Mutations in a minibinder against an Aureivirga DUF6495 family protein

A tryptophan set in a helix is the most distinctive residue at this site on the target, a DUF6495 family protein from Aureivirga. The site also takes in neighboring helices, several strands and an extended loop. All structures and outcomes below were computed by structure prediction, not measured, and real binding may differ.

Target sequence: MKYKLLSNTQFKPFAKEFQQFLKNEKISETEWDVVKEKFPTKAEEFSDLIWNKILDNTFYLEHMGEKTVNVFFCDEDVLSRIMIQVKVAEVNLLEPEGVKWLFLNIKDEEKVAVFQGKKKYDAERNIEIYNMVQAGCEITKGKLFKQVCKMI

Starting binder, 83 residues: MSERSSSSSSSSDEDEVEELLQRAFDKAFSNPDGGESIAEILARVLYHASSRSDDPSRRRALERFADRHLNRAIRRYAAYNLE

Here is the predicted structure of the unmutated complex.
């Protein structure tokens, strides 16, 4: 099992995927409660299938702190990072006015540090993204990443 | 101490994970072709913060932290697929 097992509540959005999984495994819905208890690896297989579907469709992550922004682009072989560090005490990036301040001041090296980097995935891509989410990163559509790219 | 432990443990635990996370990112991107895997560093962060705690309340708080973020990822995927 690569990922944490989905709960019953977490399974609910994936009813169509679950029906296809049961069909592929030749398991009826009435059999599932018994199969799940006797063969826990079947629930793990479905859970991992759903996680990989989520992670295959994940291209942007971000992590917002009071003084830091990390935005990531999750390409196939390369993970790109832009990290922004606020150097002044008055700014809180968790508030909208802090983010507006950041966009106005991002080029002032005395007030804002910007770091850029790329790296290859050392583990499997989806495992690295999963662990980043588990540790507090958010899956996004990339609006902040793209906006930051325009300003630097 | 229970009030301090409960409140401080929840807020302090999230601050600890955030600090460790920043160090993990910095370390991983310092060696783009080598060094430790981000996945291994983050797994140690979560292991260190949750499984090595002598306080069961702190361990449960860190486990809830991780679960909250995983659950949010599932919900965001569902929301984006409806759009």
């Amino acid at each position: 099992m690569k990922y944490k097992l989905l709960s019953n509540t977490q399974f609910k959005p994936f009813a169509k995927e679950f029906q296809q999984f049961l069909k592929n495994e030749k398991i009826s819905e009435t059999e599932w409660d018994v199969v799940k208890e006797k063969f826990p690896t079947k629930a793990e297989e479905f859970s991992d299938l759903i996680w990989n579907k989520i992670l295959d469709n994940t291209f942007y992550l971000e992590h917002m702190g009071e003084k830091t922004v990390n935005v990531f682009f999750c390409d196939e072989d390369v993970l790109s990072r832009i990290m922004i560090q606020v150097k002044v005490a008055e700014v809180n990036l968790l508030e909208p006015e802090g983010v507006k301040w950041l966009f106005l001041n991002i080029k002032d090296e005395e007030k804002v540090a910007v770091f850029q980097g790329k790296k290859k995935y050392d583990a499997e891509r989806n495992i690295e993204i999963y662990n980043m989410v588990q540790a507090g990163c958010e899956i996004t559509k990339g609006k902040l990443f793209k906006q930051v790219c325009k300003m630097i | 101490m229970s009030e301090r432990s409960s409140s401080s443990s929840s807020s302090s635990d999230e601050d600890e994970v955030e600090e460790l996370l920043q160090r993990a990112f910095d370390k991983a991107f310092s060696n783009p072709d080598g060094g430790e895997s981000i996945a291994e560093i983050l797994a140690r962060v979560l292991y260190h913060a949750s499984s090595r705690s002598d306080d069961p309340s702190r361990r449960r708080a860190l486990e809830r932290f991780a679960d909250r973020h995983l659950n949010r990822a599932i919900r965001r995927y569902a929301a984006y697929n409806l759009e």

In the starting model, binder helix 1 lay against the target's strands, helix 2 met the helix bearing target N131 and M132, and helix 3 ran past target W51 and the loop from G136 to K141. Each mutant was built on the running best, initially the starting binder, and compared with it. All mutations were in the binder.

(1) The binder with F25→Q, F29→Y, R72→M and R76→L was predicted to underperform the running best by a wide margin. In helix 1, F25 and F29 had shared a patch around target F72 and R81, with F25 also reaching target M132 and C137. In helix 3, both arginines had formed salt bridges with target E138. The mutant could not be placed reliably on the target. Making the aromatic patch more polar while removing both charges plausibly weakened two areas at once, but their shares could not be separated.

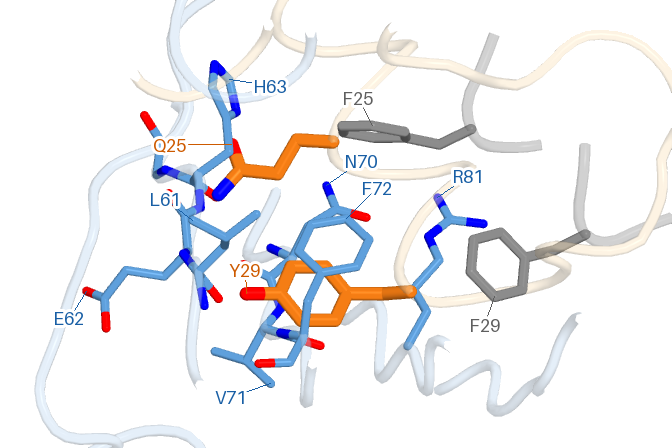
F29→Y and F25→Q overlaid on the earlier pose near target H63, N70, F72 and R81, with old side chains gray, new ones orange and target residues blue. These views use one predicted model apiece and draw its polar contacts as dashes; some don't hold up in repeat predictions, and the text doesn't count them.

(2) Versus the running best, the mutant with F29→A and G34→P was expected to bind far worse. F29 had rested against target F72, L79, R81 and G117 through K119, whereas G34, in the following loop, had no lasting contact. No dependable pose emerged. A methyl group cannot cover the surface of a phenyl ring, which made F29→A a likely cause, though the proline could also have contributed.

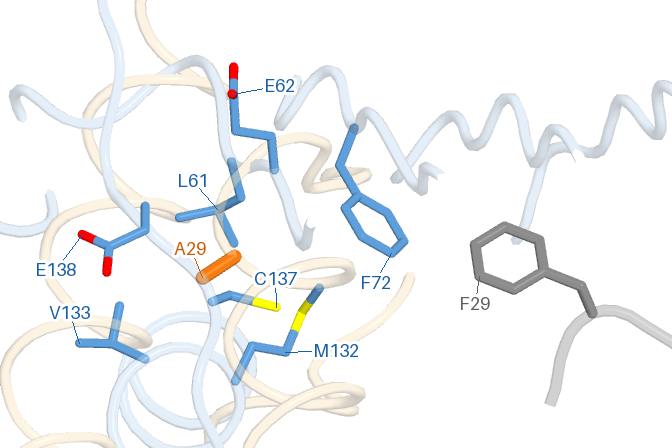
F29→A overlaid on the earlier pose near target F72, M132 and C137.

(3) The effect of G34→P with R59→A was a rise in predicted affinity. The new proline lay against target G117, while position 59, in helix 3, had no persistent contact before or after. The binder shifted: F25 gained target A135, and D26 and F29 reached target H63, the former by a hydrogen bond, as E18 and L21 lost that histidine. Proline restricts the backbone and may have steadied the loop, although R59→A could not be discounted. Its acceptance here pointed further toward F29→A as the liability in mutant 2. Both mutations were carried forward.

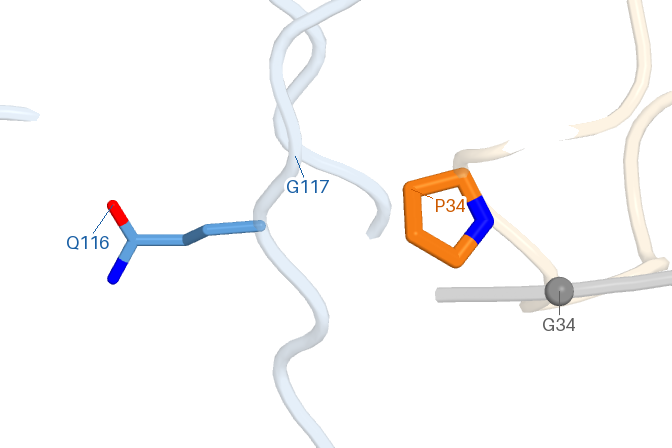
G34→P beside target Q116 and G117, with the old binder overlaid on the new pose.

(4) Modelling indicated that E36→A with I38→M greatly weakened the interface. Loop residue E36 had only grazed target K119, and I38, in helix 2, had no regular target contact in the shifted pose. The mutant's position on the target was uncertain, and such sparse contacts did not explain so large a loss.

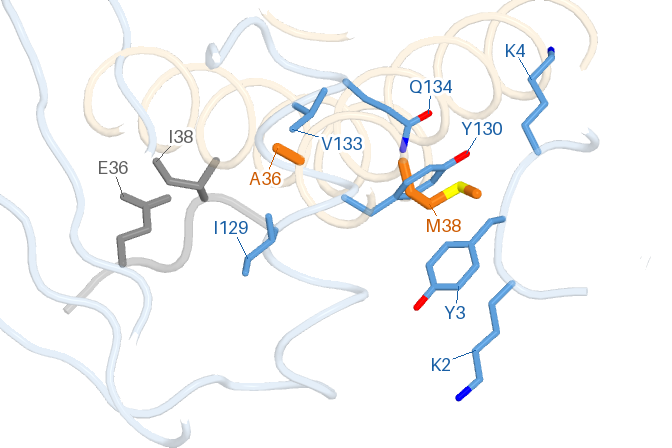
I38→M and E36→A overlaid on the earlier pose, with target K4, Y130, V133 and Q134.

(5) F25→I and I74→F, placed in the running best, shifted predicted binding very unfavorably. F25 had touched target A135, and I74, in helix 3, had nestled against target Q10, F14 and W51. No credible pose was obtained. A rigid phenyl ring may have been too bulky for the space beside the target's aromatic residues, while a β-branched residue at position 25 may have fitted helix 1 less well. Neither was tested alone.

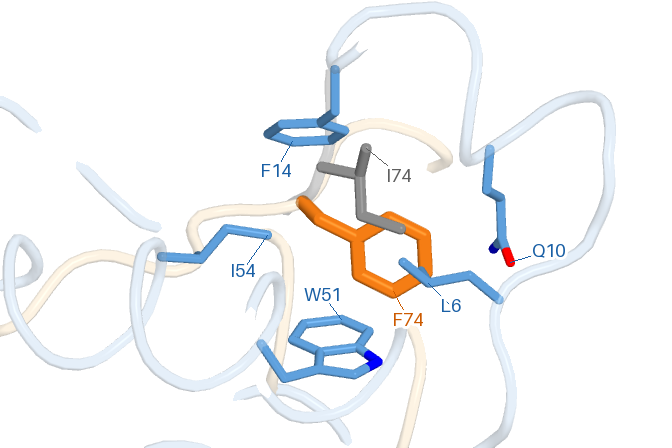
I74→F overlaid on the earlier pose among target L6, Q10, F14, W51 and I54.

(6) The binder carrying F25→W and E63→D was computed to fall short of the running best. W25 still met target A135, and D63, in helix 3, retained the salt bridge to target K4. The contacts therefore offered no explanation. The larger indole found no new partner, and aspartate generally favors helices less than glutamate does, which might have mattered.

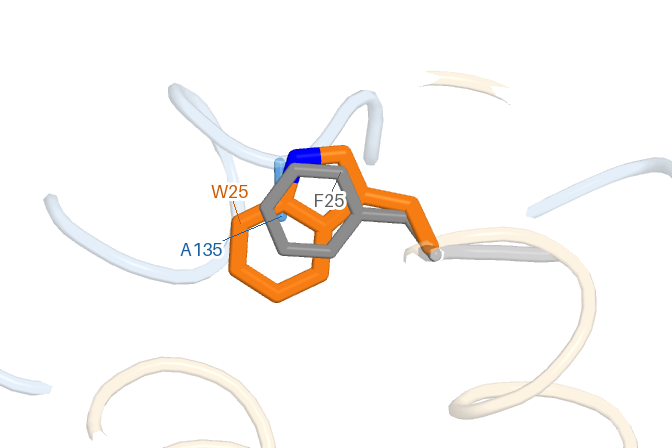
F25→W beside target A135.

(7) Relative to the running best, E63→Q with R76→Q gave much poorer predicted binding. E63 had paired with target K4, and R76 had lightly touched target E138 and I139. The mutant had no well-defined placement. Glutamine can form hydrogen bonds but carries no charge, so helix 3 may have lost electrostatic attraction at two points. The milder result in mutant 6, which kept an acid at position 63, was consistent with this reading.

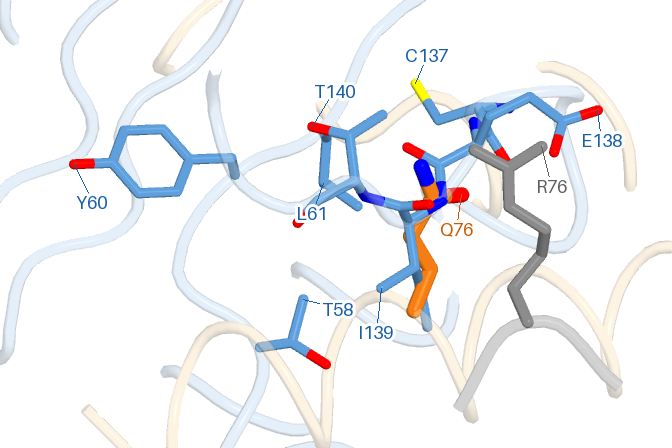
R76→Q overlaid on the earlier pose near target E138, I139 and T140.

(8) Introducing I38→M, L42→F, A66→K and N81→Y raised the modelled affinity. In helix 2, M38 now brushed target R81 and E128, and F42 extended the leucine's contact with target N131 to A135. In helix 3, K66 lay against target Q134, as the alanine had. Y81 rested on target N57 and hydrogen-bonded to its backbone, where the asparagine had lacked a stable partner. Binder H69 and R72 also gained hydrogen bonds to the backbone of target Q134 and G136, respectively. The longer reach of the two aromatic residues probably helped, though no mutation was isolated. I38→M, also present in mutant 4, was evidently tolerable in this combination. All four were retained.

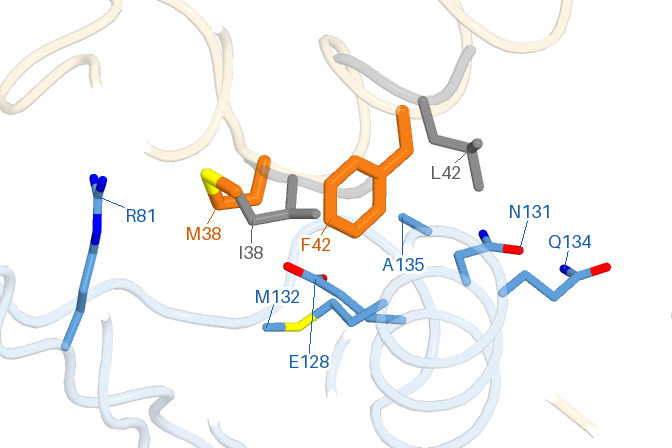
L42→F and I38→M with target R81, E128, N131, M132 and A135.

(9) According to the prediction, P32→A with H69→R weakened the interface. Loop residue P32 had lain against target M83 and F115, whereas alanine only skimmed target R81 and M83. In helix 3, R69 stayed on target Q134 and G136 but lacked the histidine's hydrogen bond, and binder R72 lost its bond to the backbone of target G136. Removing the proline ring probably cost nonpolar contact and loop rigidity, and arginine may have been too long for this close approach to the target backbone.

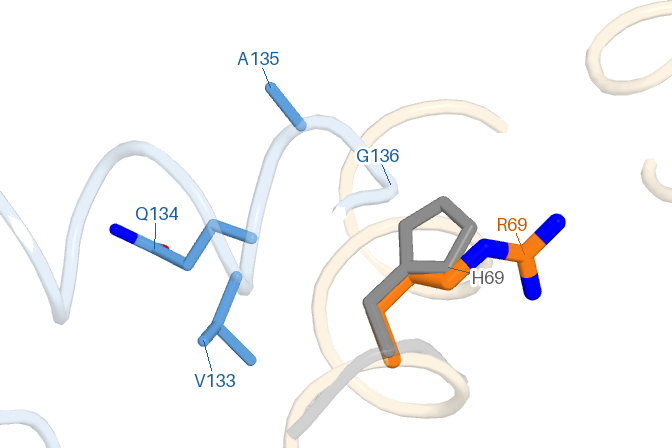
H69→R beside target V133, Q134, A135 and G136.

(10) F29→A, P32→A, D67→E and H69→Q together moved expected binding in an unfavorable direction. F29 had by then become the hub of helix 1, contacting target H63, N70, F72, A135 and C137. Both alanines made only glancing contacts. In helix 3, E67 kept the salt bridge to target K4 and added a hydrogen bond to target Q10. Q69 remained on target Q134 and G136 without the histidine's hydrogen bond, and binder R72 lost its salt bridge to target E138. Lost packing at positions 29 and 32 seemed the likeliest cause and could have masked a benefit elsewhere.

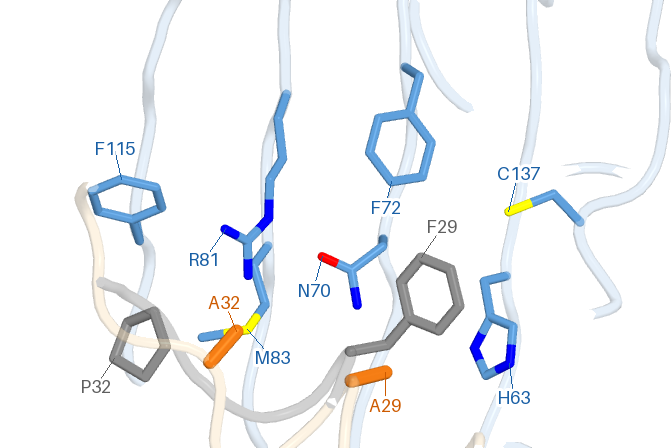
F29→A and P32→A with target H63, N70, F72, R81, M83 and F115.

(11) The binder with N31→D and R72→L was predicted to roughly match the running best. D31 preserved the loop's hydrogen bond to target R81, which used the binder backbone and so needed no particular side chain. L72 still leaned on target E138 but gave up the salt bridge and the hydrogen bond to target G136. Those polar contacts may have been dispensable, or an acid near target R81 may have compensated. Neither mutation was kept.

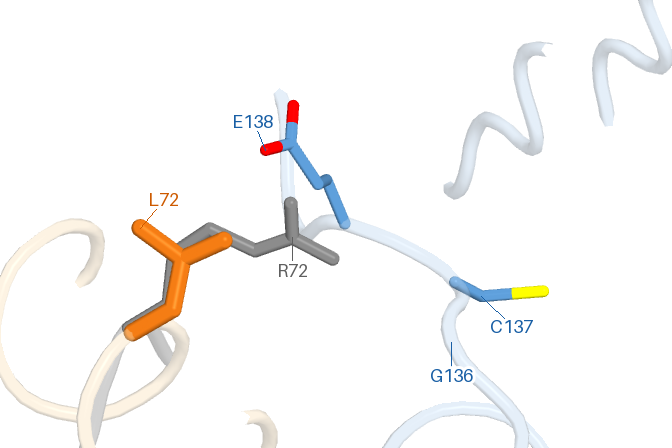
R72→L beside target G136, C137 and E138.

(12) Against the running best, F29→A with Y81→F was modelled to bind much more weakly. A29 kept the backbone hydrogen bonds to target N70 and R81 but none of the ring's packing. F81, lacking the hydroxyl, lost the hydrogen bond to the backbone of target N57 and scarcely reached that residue. Anchors at opposite ends of the interface thus appeared to have been loosened together.

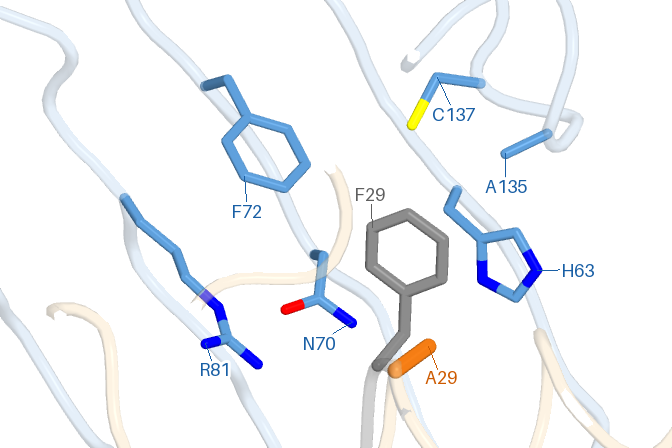
F29→A with target H63, N70, F72, R81, A135 and C137.

(13) The combination of F29→S, P32→A, A39→E and L46→V sharply lowered predicted affinity. S29 and A32 made only faint contacts around target M83, replacing the firmer packing of the two rings. In helix 2, A39 had been in marginal contact with target D122 and E128. Glutamate there reached target N131 and M132 but brought its negative charge close to target E128. Position 46 had no consistent contact in either form. Charge repulsion probably compounded the loss of packing.

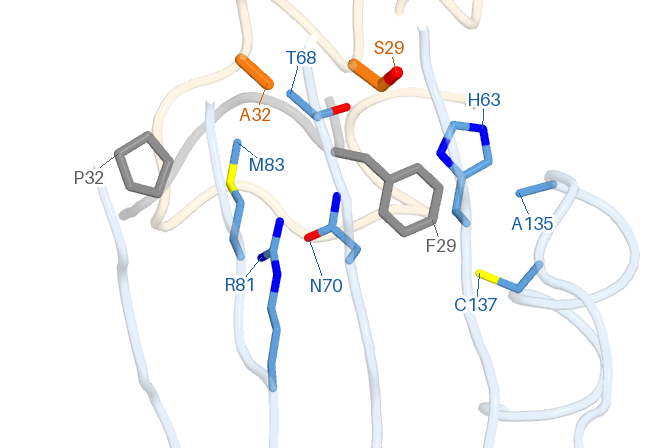
F29→S and P32→A with target H63, T68, N70, R81 and M83.

(14) The model suggested that F29→L with L82→I left a weaker interface. Leucine still reached target H63 and N70 but lost target F72, A135 and C137, along with the backbone hydrogen bond to target N70. Near the binder's C terminus, I82 touched target P13 and F14 just as L82 had. The visible loss was therefore at position 29, suggesting that hydrophobicity was insufficient without the breadth of the ring.

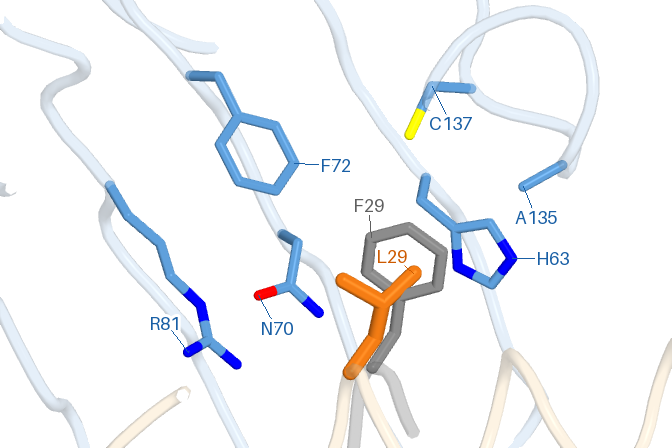
F29→L with target H63, N70, F72, A135 and C137.

(15) A73→V and I74→S, introduced into the running best, shifted computed binding far downward. These helix 3 neighbors had contacted target I139 and the target Q10, F14 and W51 cluster, respectively. The mutant did not settle into a trustworthy pose. Serine would leave the aromatic surface poorly covered, and valine might crowd target I139. Together with mutant 5, this suggested a preference for a medium aliphatic residue at position 74, though both tests included a second mutation.

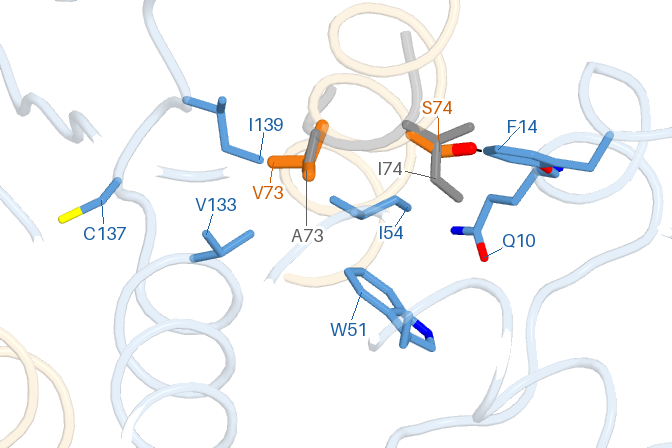
I74→S and A73→V overlaid on the earlier pose near target Q10, F14, W51 and I139.

(16) The binder bearing P32→D and Y77→F was expected to trail the running best. D32 lost the proline's hold on target M83 and F115, while F77, in helix 3, kept the tyrosine's contacts with target F14, K53, I54 and N57. The pose shifted, taking binder F29 away from target H63 and N70, although F25 gained target F72 and C137. An acid was probably a poor match for the nonpolar surface that proline had covered.

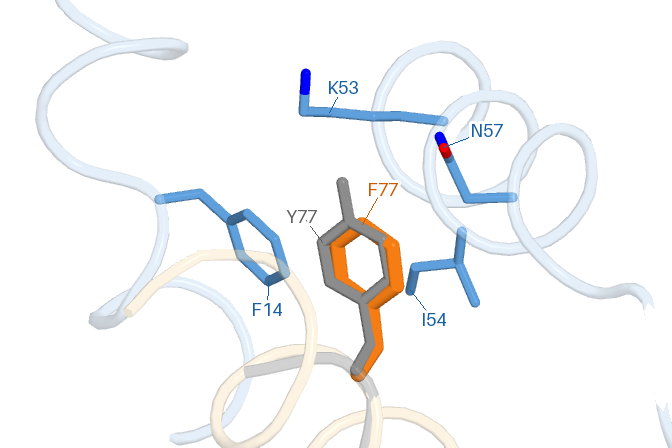
Y77→F with target F14, K53, I54 and N57.

(17) Compared with the running best, D55→P with H69→Q was predicted to bind better. Position 55, at the start of helix 3, had no sustained target contact with either residue, but proline is often accommodated in a helix's first turn and may have stiffened it. Q69 remained against target Q134 and G136 without the histidine's hydrogen bond, so losing that bond was unlikely by itself to explain mutants 9 and 10. Binder R72 gained a hydrogen bond to the backbone of target C137 and D26 packed against target H63, while F29 lost packing on target N70 and Y77 on target N57. These exchanges did not clearly account for the gain. Both mutations were kept.

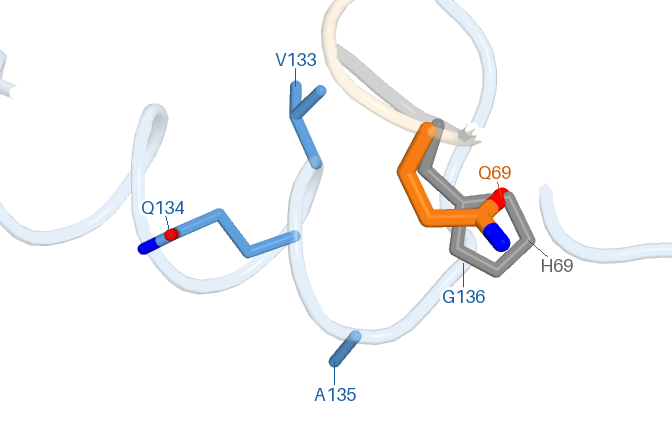
H69→Q beside target V133, Q134, A135 and G136.

Mutant 17 was the best design overall, with a confidently modelled interface and far better predicted binding than the starting binder. It carried G34→P, I38→M, L42→F, D55→P, R59→A, A66→K, H69→Q and N81→Y.

Final sequence: MSERSSSSSSSSDEDEVEELLQRAFDKAFSNPDPGESMAEIFARVLYHASSRSDPPSRARALERFKDRQLNRAIRRYAAYYLE

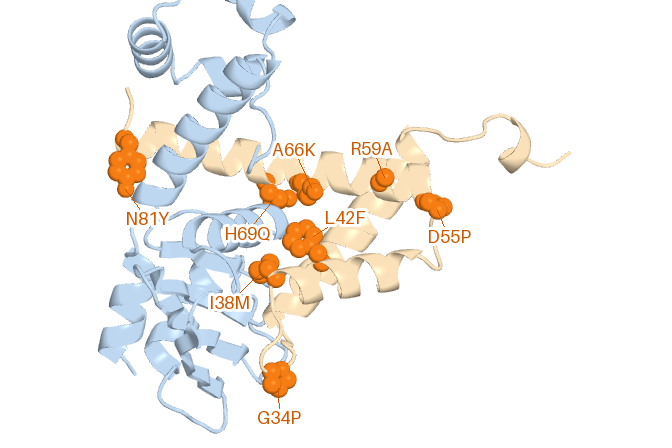
The final complex, with the target pale blue, the binder pale orange and side chains that differ from the start as orange spheres.

Because mutations were always tested in groups, the preferences at single positions remained inferences. At the target's strands, the predictions favored phenylalanine at binder position 29, spanning target H63, F72, A135 and C137, supported by F25 and by P32 against target M83. In helix 2, they favored M38 and F42 over the target surface from N131 to A135. Along helix 3, they favored a small residue at position 73 against target I139, isoleucine at 74 against target F14 and W51, and tyrosine at 81 to reach the backbone of target N57. Binder L70 and Y77 flanked the isoleucine in this nonpolar patch. Acids at binder positions 63 and 67 complemented target K4, and R76 complemented target E138, while the charge at position 72 appeared less essential. Prolines at 34 and 55 and glutamine at 69 accompanied predicted gains.

The predictions argued against shrinking F29, replacing P32, making position 74 bulky or polar, neutralizing positions 63 and 76 together, removing the Y81 hydroxyl, and placing an acid at position 39 beside target E128.